# Substitutions in an antibody Fv against an archaeal ArsR family transcriptional regulator

The target is an ArsR family transcriptional regulator from Archaea: MKTLSDEEAEKFIMNILREKGKMKTGDVEKEMEKLGAKCPDESVRFLSMLRMKNKIKGKLSVEDKGWMWWI

The starting Fv, numbered sequentially along each chain, is: VH: QVQLQESGPGLVKPSQTLSLSCTVSGGSISNGFALWSWIRQYPGKGLEWIGYIFLSRYTYYNPSLKSRITISQHTSENQFSLKLNSVTVADTAVYYCARLGNDDDDDRLTTIWGQGTMVTVSS VL: QSVLTQPPSASGSPGQSVTISCTGTSSKFDKDATFSWYQHHPGKAPKLIISENSKRPSGVPDRFSGSKSGNTASLTVSGLQAEDEAEYYCSSFDSSNQQVFGGGTKLTVL

Here is the predicted structure of the unmutated complex.
């Protein structure tokens, strides 16, 4: 398991969402783990920064019981 | 509607610490993924980003100021704050707080600014 | 000097159009960076007029428009009116997640 740099974490998240589409925070973490990687901090830190930079969308969903993220 | 209001002293002496608060009304400071930001403007010059806090704990600071800045969130008071240590006349400015974020049902990012507070650093 | 470069001034007569440019350095901004524009009348709070390169917040007149090509953002103010005389700042987040403002453009309506 490799701990990513901040830049690497954002790049991995972008690639996961590009390849796999819309998913919950926990699903992003699972996909990162499948690649042998983890964020250097909580994944929501990086997801929120990508959203604030308009690179991804994010919304709290009652139906999906958590935050959903997509490009 | 979310509104922001700066408060703090208008006059600070050189070498002292400037302390400002921003009070959030019409919404919760803990809501969503907003960036709770401080920006300033020198007389006759442009806007300068100071820093922001988000998720109650993550901070990013302007590198030119970072050794002197502390931004904190005070959730129970629905406020966030700026401390700027060791001020000089060059820190004389209008200080704004701002919220960068969106409402829960709108994915458009917006910015809400306070009205600004003038701080003079005078020897 | 800011890593977002704006002309220091611009001018136009009532009814004309003016375009203000904002160019980011490639070392600080990737090709997918998005830009915002703020209008600032002295003595008031700045106001967001364009977000996400081209989106107008509610209440902003449609004579304000924004666009982006590469690392250069543009704000166009058409049908100039006296109240458009203000300072205009572009802004974005750099690759280190720091917010950056351009140096500002003072728009004069002649």
């Amino acid at each position: 398991m490799k701990t990513l740099s901040d830049e690497e974490a954002e790049k991995f998240i972008m690639n996961i969402l590009r390849e796999k589409g819309k998913m919950k925070t926990g699903d992003v973490e699972k996909e990162m783990e499948k690649l042998g990687a983890k964020c250097p901090d909580e994944s929501v830190r990086f997801l929120s920064m990508l959203r604030m930079k308009n690179k991804i969308k994010g919304k709290l969903s009652v139906e999906d019981k958590g935050w959903m993220w997509w490009i | 509607q979310v509104q922001l209001q700066e408060s703090g002293p208008g006059l600070v002496k050189p070498s002292q610490t400037l302390s400002l608060s921003c009070t959030v009304s019409g919404g919760s400071i803990s809501n969503g993924f907003a960036l709770w930001s401080w920006i300033r403007q020198y007389p006759g010059k442009g806007l300068e980003w100071i820093g922001y806090i988000f998720l109650s704990r993550y901070t990013y600071y302007n590198p030119s100021l970072k050794s002197r800045i502390t931004i904190s969130q005070h959730t129970s008071e629905n406020q966030f704050s700026l401390k700027l240590n060791s001020v000089t006349v060059a820190d004389t400015a209008v200080y704004y707080c701002a919220r960068l974020g969106n409402d829960d049902d709108d994915d458009r990012l917006t910015t809400i600014w306070g009205q600004g507070t003038m701080v003079t650093v005078s020897s | 000097q800011s890593v977002l470069t704006q002309p220091p001034s611009a001018s136009g007569s009532p009814g004309q159009s003016v375009t203000i440019s904002c160019t980011g350095t490639s070392s600080k901004f990737d090709k997918d960076a998005t830009f915002s524009w703020y209008q600032h009348h002295p003595g008031k709070a700045p106001k967001l007029i364009i977000s996400e390169n081209s989106k107008r917040p509610s209440g902003v007149p449609d004579r304000f428009s924004g666009s982006k090509s590469g690392n250069t953002a543009s704000l166009t103010v058409s049908g100039l009116q006296a109240e458009d005389e203000a300072e205009y700042y572009c802004s974005s987040f750099d690759s280190s997640n720091q917010q950056v403002f351009g140096g500002g453009t003072k728009l004069t309506v002649l």

All structures and binding effects described here are computed, and none has been measured.

## CDR-H2 and the neighbouring VH loops

In round 1, the VH Y52W mutant, altered in CDR-H2, is predicted to bind less avidly than the starting design, which remains the running best. Both rings rest against target M49, so the larger indole gains no new partner. The contacts do not explain the loss.

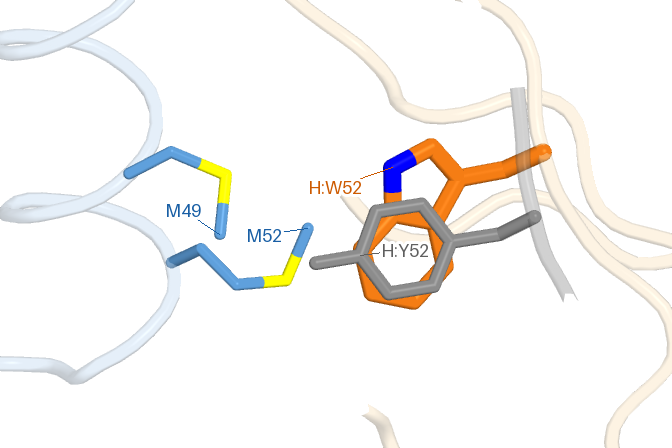
VH Y52W, with the old side chain in gray, the new one in orange, and target M49 and M52 in blue. Dashes in these pictures mark polar contacts in a single prediction; the discussion ignores those that don't recur across predictions.

Introduced into CDR-H3 in round 2, VH D104E is a neutral change for predicted binding and is not kept. Aspartate only grazes target K59, and glutamate only grazes K59 and L60. The extra methylene preserves the charge without producing a salt bridge.

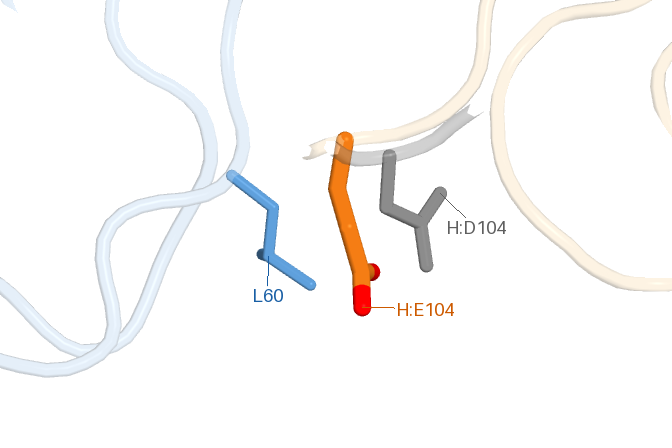
VH D104E beside target L60.

With VH Y58K in round 3, binding is expected to decrease sharply relative to the running best. This CDR-H2 tyrosine hydrogen-bonds to target D41 and lies against D41 and R45, whereas the lysine variant cannot be placed reliably on the target. Losing a broad ring and putting a positive charge near R45 may both contribute. Tyrosine stays.

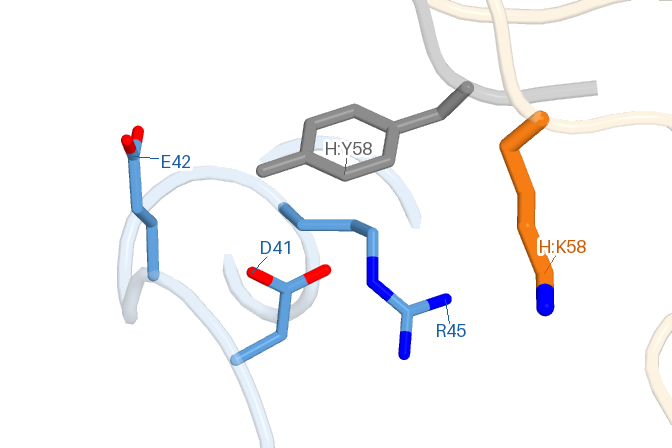
VH Y58K with target D41, E42 and R45.

The VH F33V mutant of round 4 is predicted to bind much as the running best does, and is set aside. In CDR-H1, phenylalanine contacts target V44, S48, W67 and W69. Valine retains only W67 but adds a backbone hydrogen bond to target R51, which may offset the lost packing.

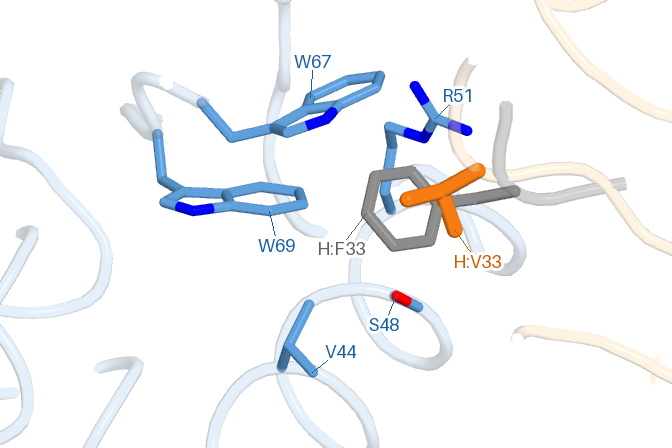
VH F33V among target V44, S48, R51, W67 and W69.

## The charged patches of the target

Introduced into CDR-H3 in round 5, VH N102D is a predicted improvement for binding and enters the running best. Asparagine hydrogen-bonds to target R51, and aspartate keeps that partner through a backbone hydrogen bond. Elsewhere, VH D106 gains packing and a salt bridge with target K59, while VL E52 loses its bridge to target K57. Additional negative charge plausibly suits this basic surface.

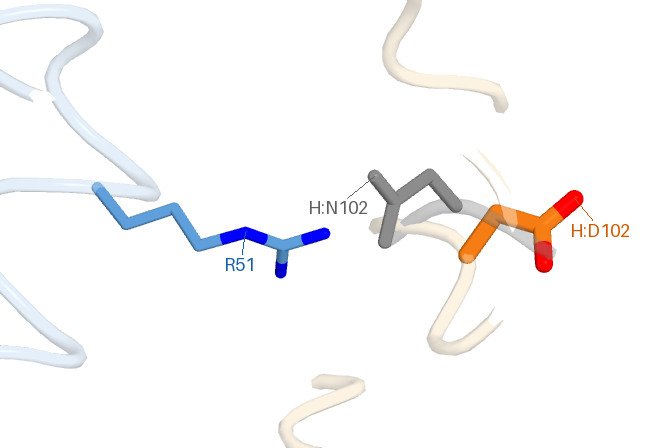
VH N102D beside target R51.

Once VL D32E is made in round 6, binding is expected to stay level with the running best. At this CDR-L1 position, a backbone hydrogen bond to target K55 gives way to a salt bridge with the same lysine. Exchanging one polar link for another apparently gains little, and aspartate is retained.

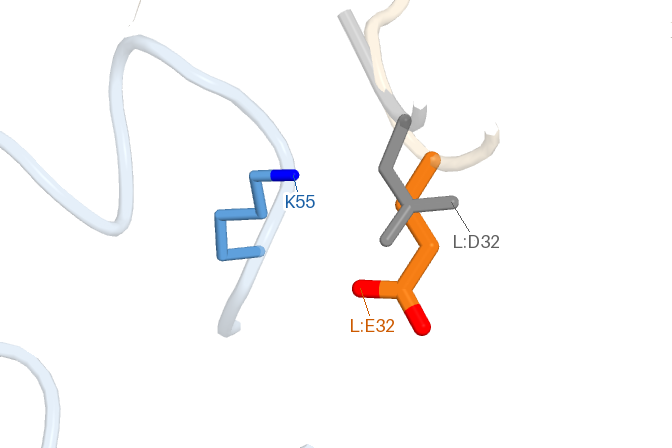
VL D32E beside target K55.

The round 7 mutant, combining VH Y58W and VH D103E, is predicted to bind about as well as the running best and is not adopted. Tryptophan preserves the packing against target D41 and R45, extends it to E42, and hydrogen-bonds to D41, whereas tyrosine in the running best bonds to E42. In CDR-H3, position 103 loses a marginal contact with target W67. VH F33 also gains contact with target V44, and VH D102 a salt bridge to target R51. Either aromatic ring seems acceptable at 58, although the two substitutions could mask each other.

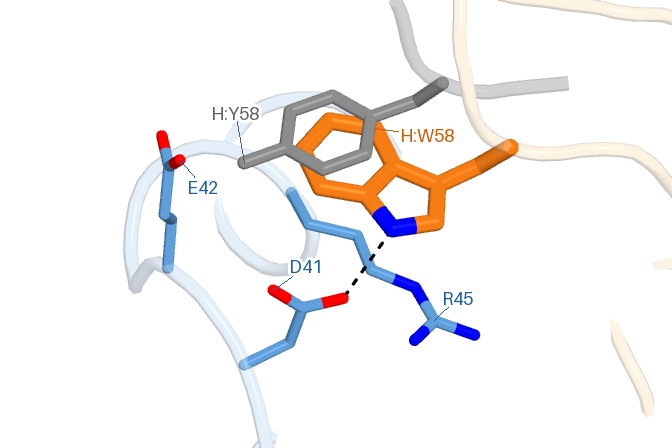
VH Y58W with target D41, E42 and R45.

Introduced together into CDR-H3 in round 8, VH D102I and L109V are neutral for predicted binding, and neither is kept. Isoleucine replaces the backbone bond to target R51 with packing against R51 and M52, while the shorter valine leaves M52 and merely brushes target N54. VH D106 loses target K59, but VH D104 and D107 both form salt bridges to R51, and D107 meets target K57. Neighbouring aspartates may therefore cover for the missing charge.

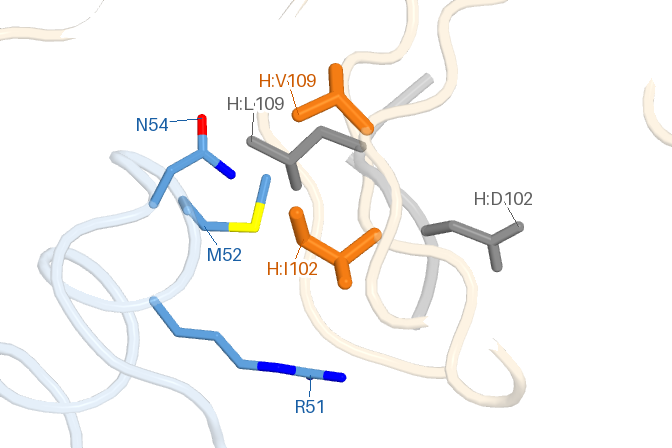
VH D102I and L109V with target R51, M52 and N54, the old binder overlaid on the new pose.

## The helical face around target M52

With VH G101K in round 9, binding is expected to fall far below that of the running best, so glycine stays. Both residues make only glancing contact with target M52. VH D106 loses its packing and salt bridge with target K59, although VH F33 gains target V44 and VH D102 pairs with target R51. CDR-H3 may need glycine's flexibility here, or may tolerate a cation poorly near this basic surface.

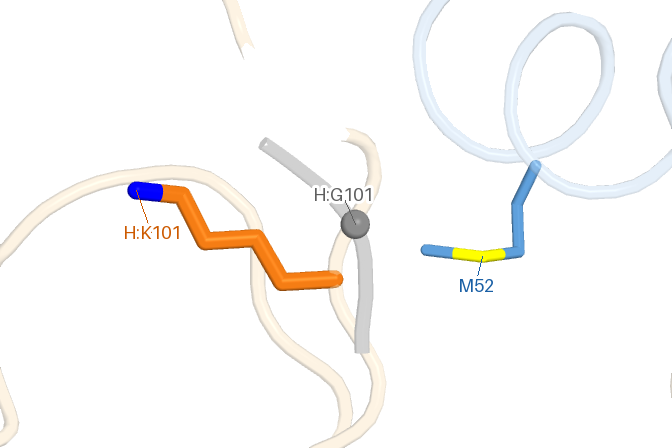
VH G101K beside target M52.

The round 10 mutant, carrying VH Y58K, Y60W and G101Y together with VL D32W, is predicted to bind far less avidly and is discarded. In the running best, VH Y58 engages target D41, E42 and R45, VH Y60 hydrogen-bonds to R45, VH G101 skims target M52, and VL D32 has a backbone bond to target K55. The variant has no dependable binding geometry. Y58K is already strongly unfavourable alone, so the other substitutions cannot be judged individually.

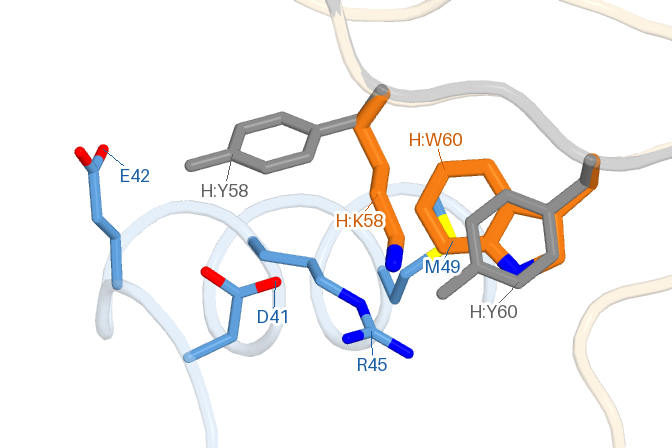
VH Y58K and Y60W with target D41, E42, R45 and M49, the variant overlaid on the earlier design's pose.

Introduced into CDR-H1 in round 11, VH L35K is a large setback for predicted binding and is rejected. Leucine sits against target M52, and with lysine the modelled complex becomes uncertain. A likely reason is the cost of burying a charge against a nonpolar methionine.

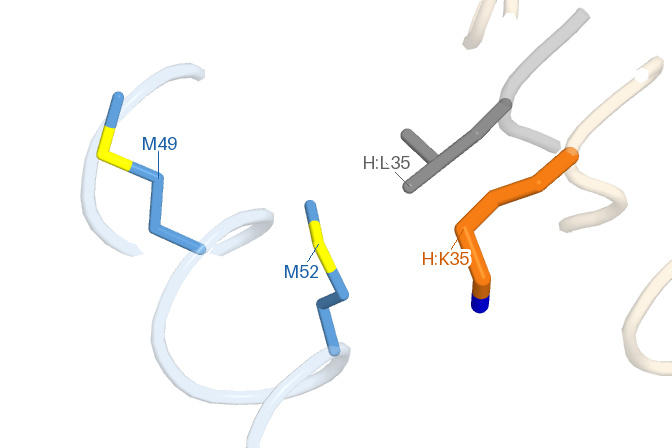
VH L35K with target M49 and M52.

Once VH G32K is placed in the same loop in round 12, binding is expected to decrease, and the running best stands. A faint contact with target W67 becomes an equally faint one with S48. Elsewhere, VH F33 gains target R51 and VH L109 gains target N54, while VL T34 moves its hydrogen bond from N54 to the backbone of target K53. VH D106 loses its salt bridge to target K59. The lysine thus adds a charge without a partner, which may account for the decline.

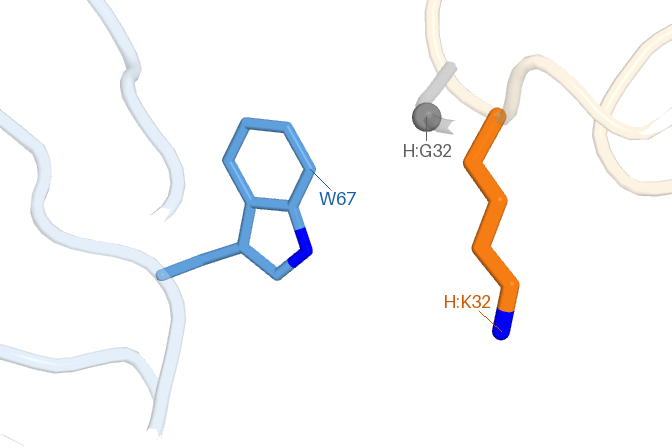
VH G32K beside target W67.

The round 13 mutant, with VH D102G, D105Q and D106W plus VL F93D, is predicted to bind much less avidly and is dropped. The three CDR-H3 aspartates supply backbone bonds to target R51 and a salt bridge to K59, while the CDR-L3 phenylalanine leans on target K53. No reliable arrangement emerges for the variant. Stripping so much negative charge from CDR-H3 is a plausible cause, but no single substitution can be blamed.

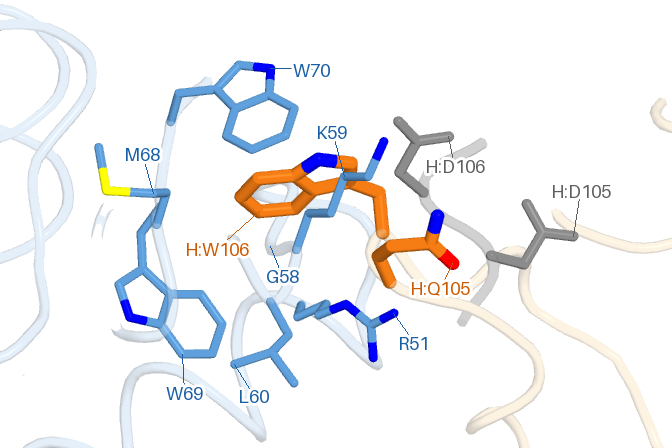
VH D106W and D105Q near target R51, K59, L60 and W70, the variant overlaid on the earlier design's pose.

Introduced into CDR-H2 in round 14, VH F54M is an improvement for predicted binding and is carried forward. Methionine contacts target R45 and M49 just as phenylalanine does, but its flexible chain may fit the helix more closely. VH F33 gains target V44, VH L109 gains target N54, and VH D102 forms a salt bridge to target R51. Meanwhile VH D106 releases target K59, and VL T34 loses its bond to N54. Similar shifts accompany unfavourable substitutions, so they do not by themselves explain the gain.

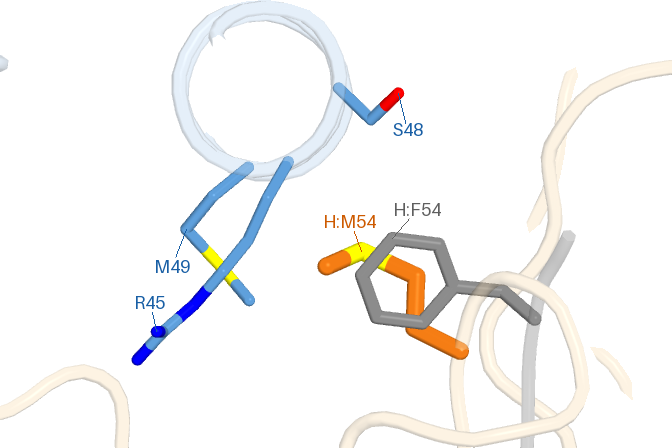
VH F54M with target R45, S48 and M49.

With VH F33S and L35T together in round 15, binding is expected to increase, and the pair joins the running best. Serine gives up target V44, S48 and W69, keeps W67, and adds a backbone hydrogen bond to R51. Threonine preserves leucine's contact with target M52. New packing joins VH Y52 to M52, VH L55 to S48 and VL D32 to target K55, while VH Y58 loses a bond to target D41 and VH L109 leaves target N54. Smaller CDR-H1 side chains may let neighbouring loops settle closer, though the credit cannot be divided.

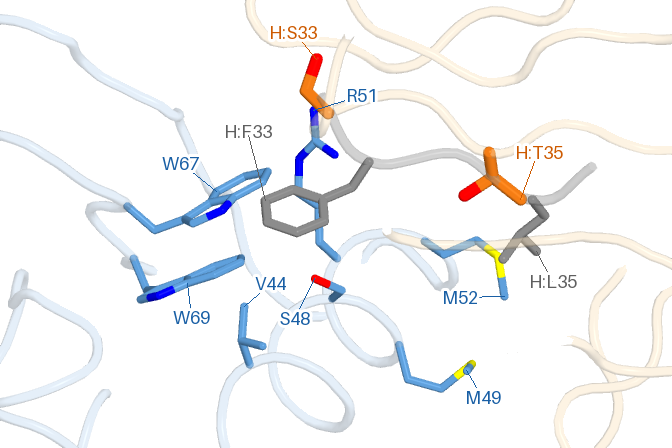
VH F33S and L35T among target V44, S48, M49, R51, M52, W67 and W69.

The VH D102W mutant of round 16 is predicted to bind far less avidly than the running best, so aspartate remains. Tryptophan trades the salt bridge to target R51 for packing against R51 and M52. VH D107 takes up a bridge to R51, and VH S33 exchanges its backbone bond to R51 for another hydrogen bond. However, S33 loses target W67 and VH Y52 loses M52. Because isoleucine is tolerated here alongside VH L109V, bulk seems a likelier cause than lost charge alone.

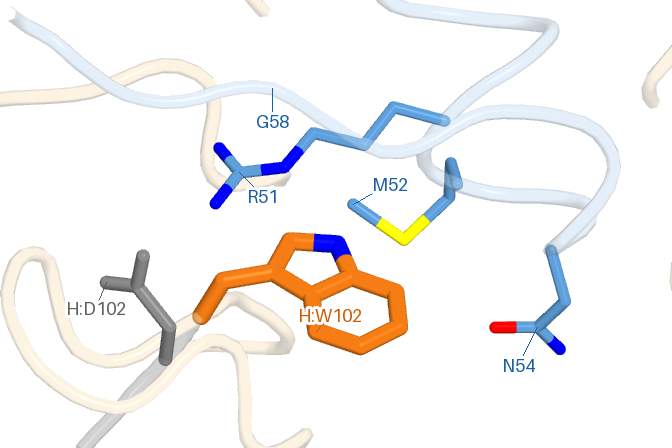
VH D102W with target R51, M52, N54 and G58.

## CDR-H1 and the VL edge

Introduced together in round 17, VH G32L and VL S95A, S96N and N97G are a predicted improvement for binding, and all are retained. Where glycine scarcely reaches target W67, leucine makes a hydrophobic contact with target L60. In CDR-L3, previously unengaged position 95 gains a backbone hydrogen bond to target K53, and position 96 still has no stable partner. Glycine at 97 surrenders asparagine's bond to K53 and most of its contact with target M49 and K53. VH S33 also loses W67, and VL F93 loses K53. The new leucine contact and backbone bond may outweigh these losses, but neither is tested alone.

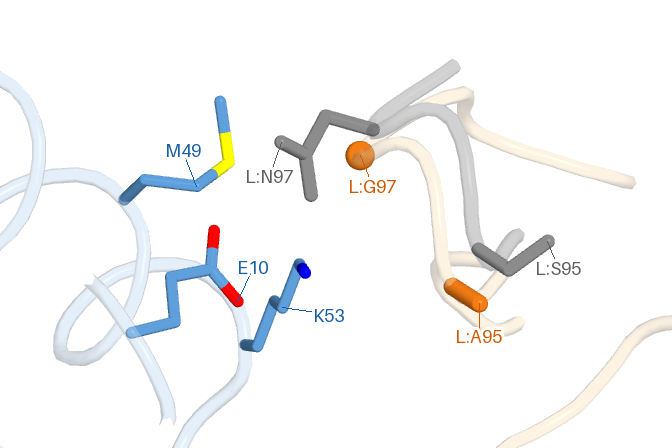
VL N97G and S95A with target E10, M49 and K53.

Once VL D30S is made in round 18, binding is expected to stay level, and the running best is unchanged. This CDR-L1 aspartate lies against target K55 and forms a salt bridge with it, whereas serine hardly reaches it. VH S33 regains target W67. The bridge appears dispensable, perhaps because VL D32 also lies beside K55.

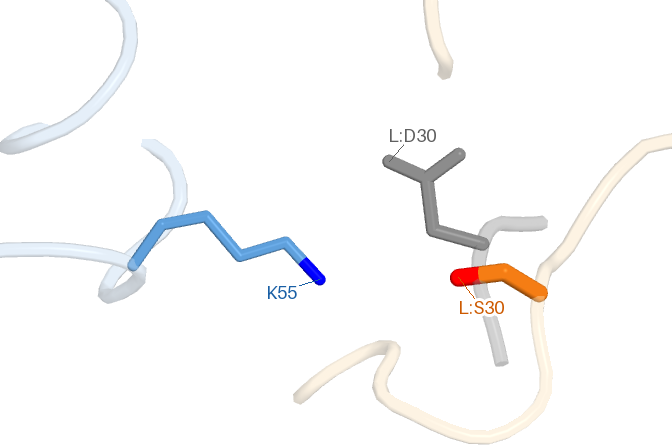
VL D30S beside target K55.

## The interface as a whole

The best design overall is that of round 17: VH: QVQLQESGPGLVKPSQTLSLSCTVSGGSISNLSATWSWIRQYPGKGLEWIGYIMLSRYTYYNPSLKSRITISQHTSENQFSLKLNSVTVADTAVYYCARLGDDDDDDRLTTIWGQGTMVTVSS VL: QSVLTQPPSASGSPGQSVTISCTGTSSKFDKDATFSWYQHHPGKAPKLIISENSKRPSGVPDRFSGSKSGNTASLTVSGLQAEDEAEYYCSSFDANGQQVFGGGTKLTVL

It carries VH G32L, F33S, L35T, F54M and N102D, with VL S95A, S96N and N97G. It is predicted to bind far better than the starting design, and its interface is modelled with confidence.

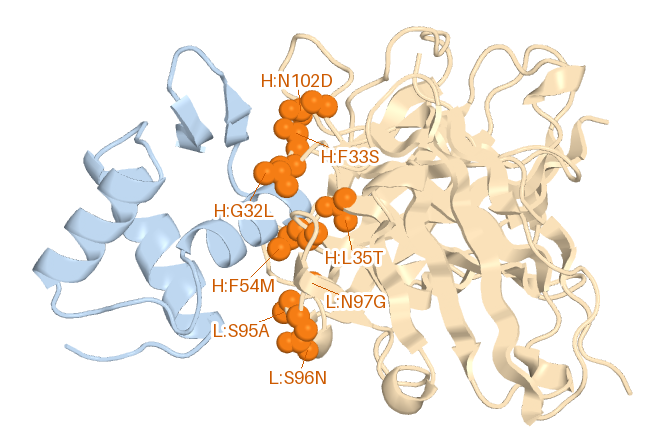
The final complex, with the target in pale blue, the binder in pale orange, and side chains that differ from the start as orange spheres.

The predictions favor an uncharged surface over target M49 and M52, supplied by VH T35, Y52, M54, Y60 and L100 and by VL F93. Methionine is preferred to phenylalanine at VH 54, and small polar residues do well as a pair at VH 33 and 35. Near target E42 and R45, they favor an aromatic residue at VH 58, accompanied by the salt bridge from VH R57 and the hydrogen bond from VH Y60.

Opposite target R51 and K59, the predictions favor an acidic CDR-H3, including aspartate at VH 102, although the aspartates can exchange partners. VL D30, D32 and E52 meet target K55 and K57, with some latitude at 30 and 32. Leucine at VH 32 and the backbone bond from VL 95 are supported only as parts of a combined change.

The substitutions to avoid, on these predictions, are lysine at VH 32, 35, 58 or 101 and tryptophan at VH 52 or 102. Glycine is best left at VH 101, and removing several CDR-H3 aspartates at once is probably unfavourable.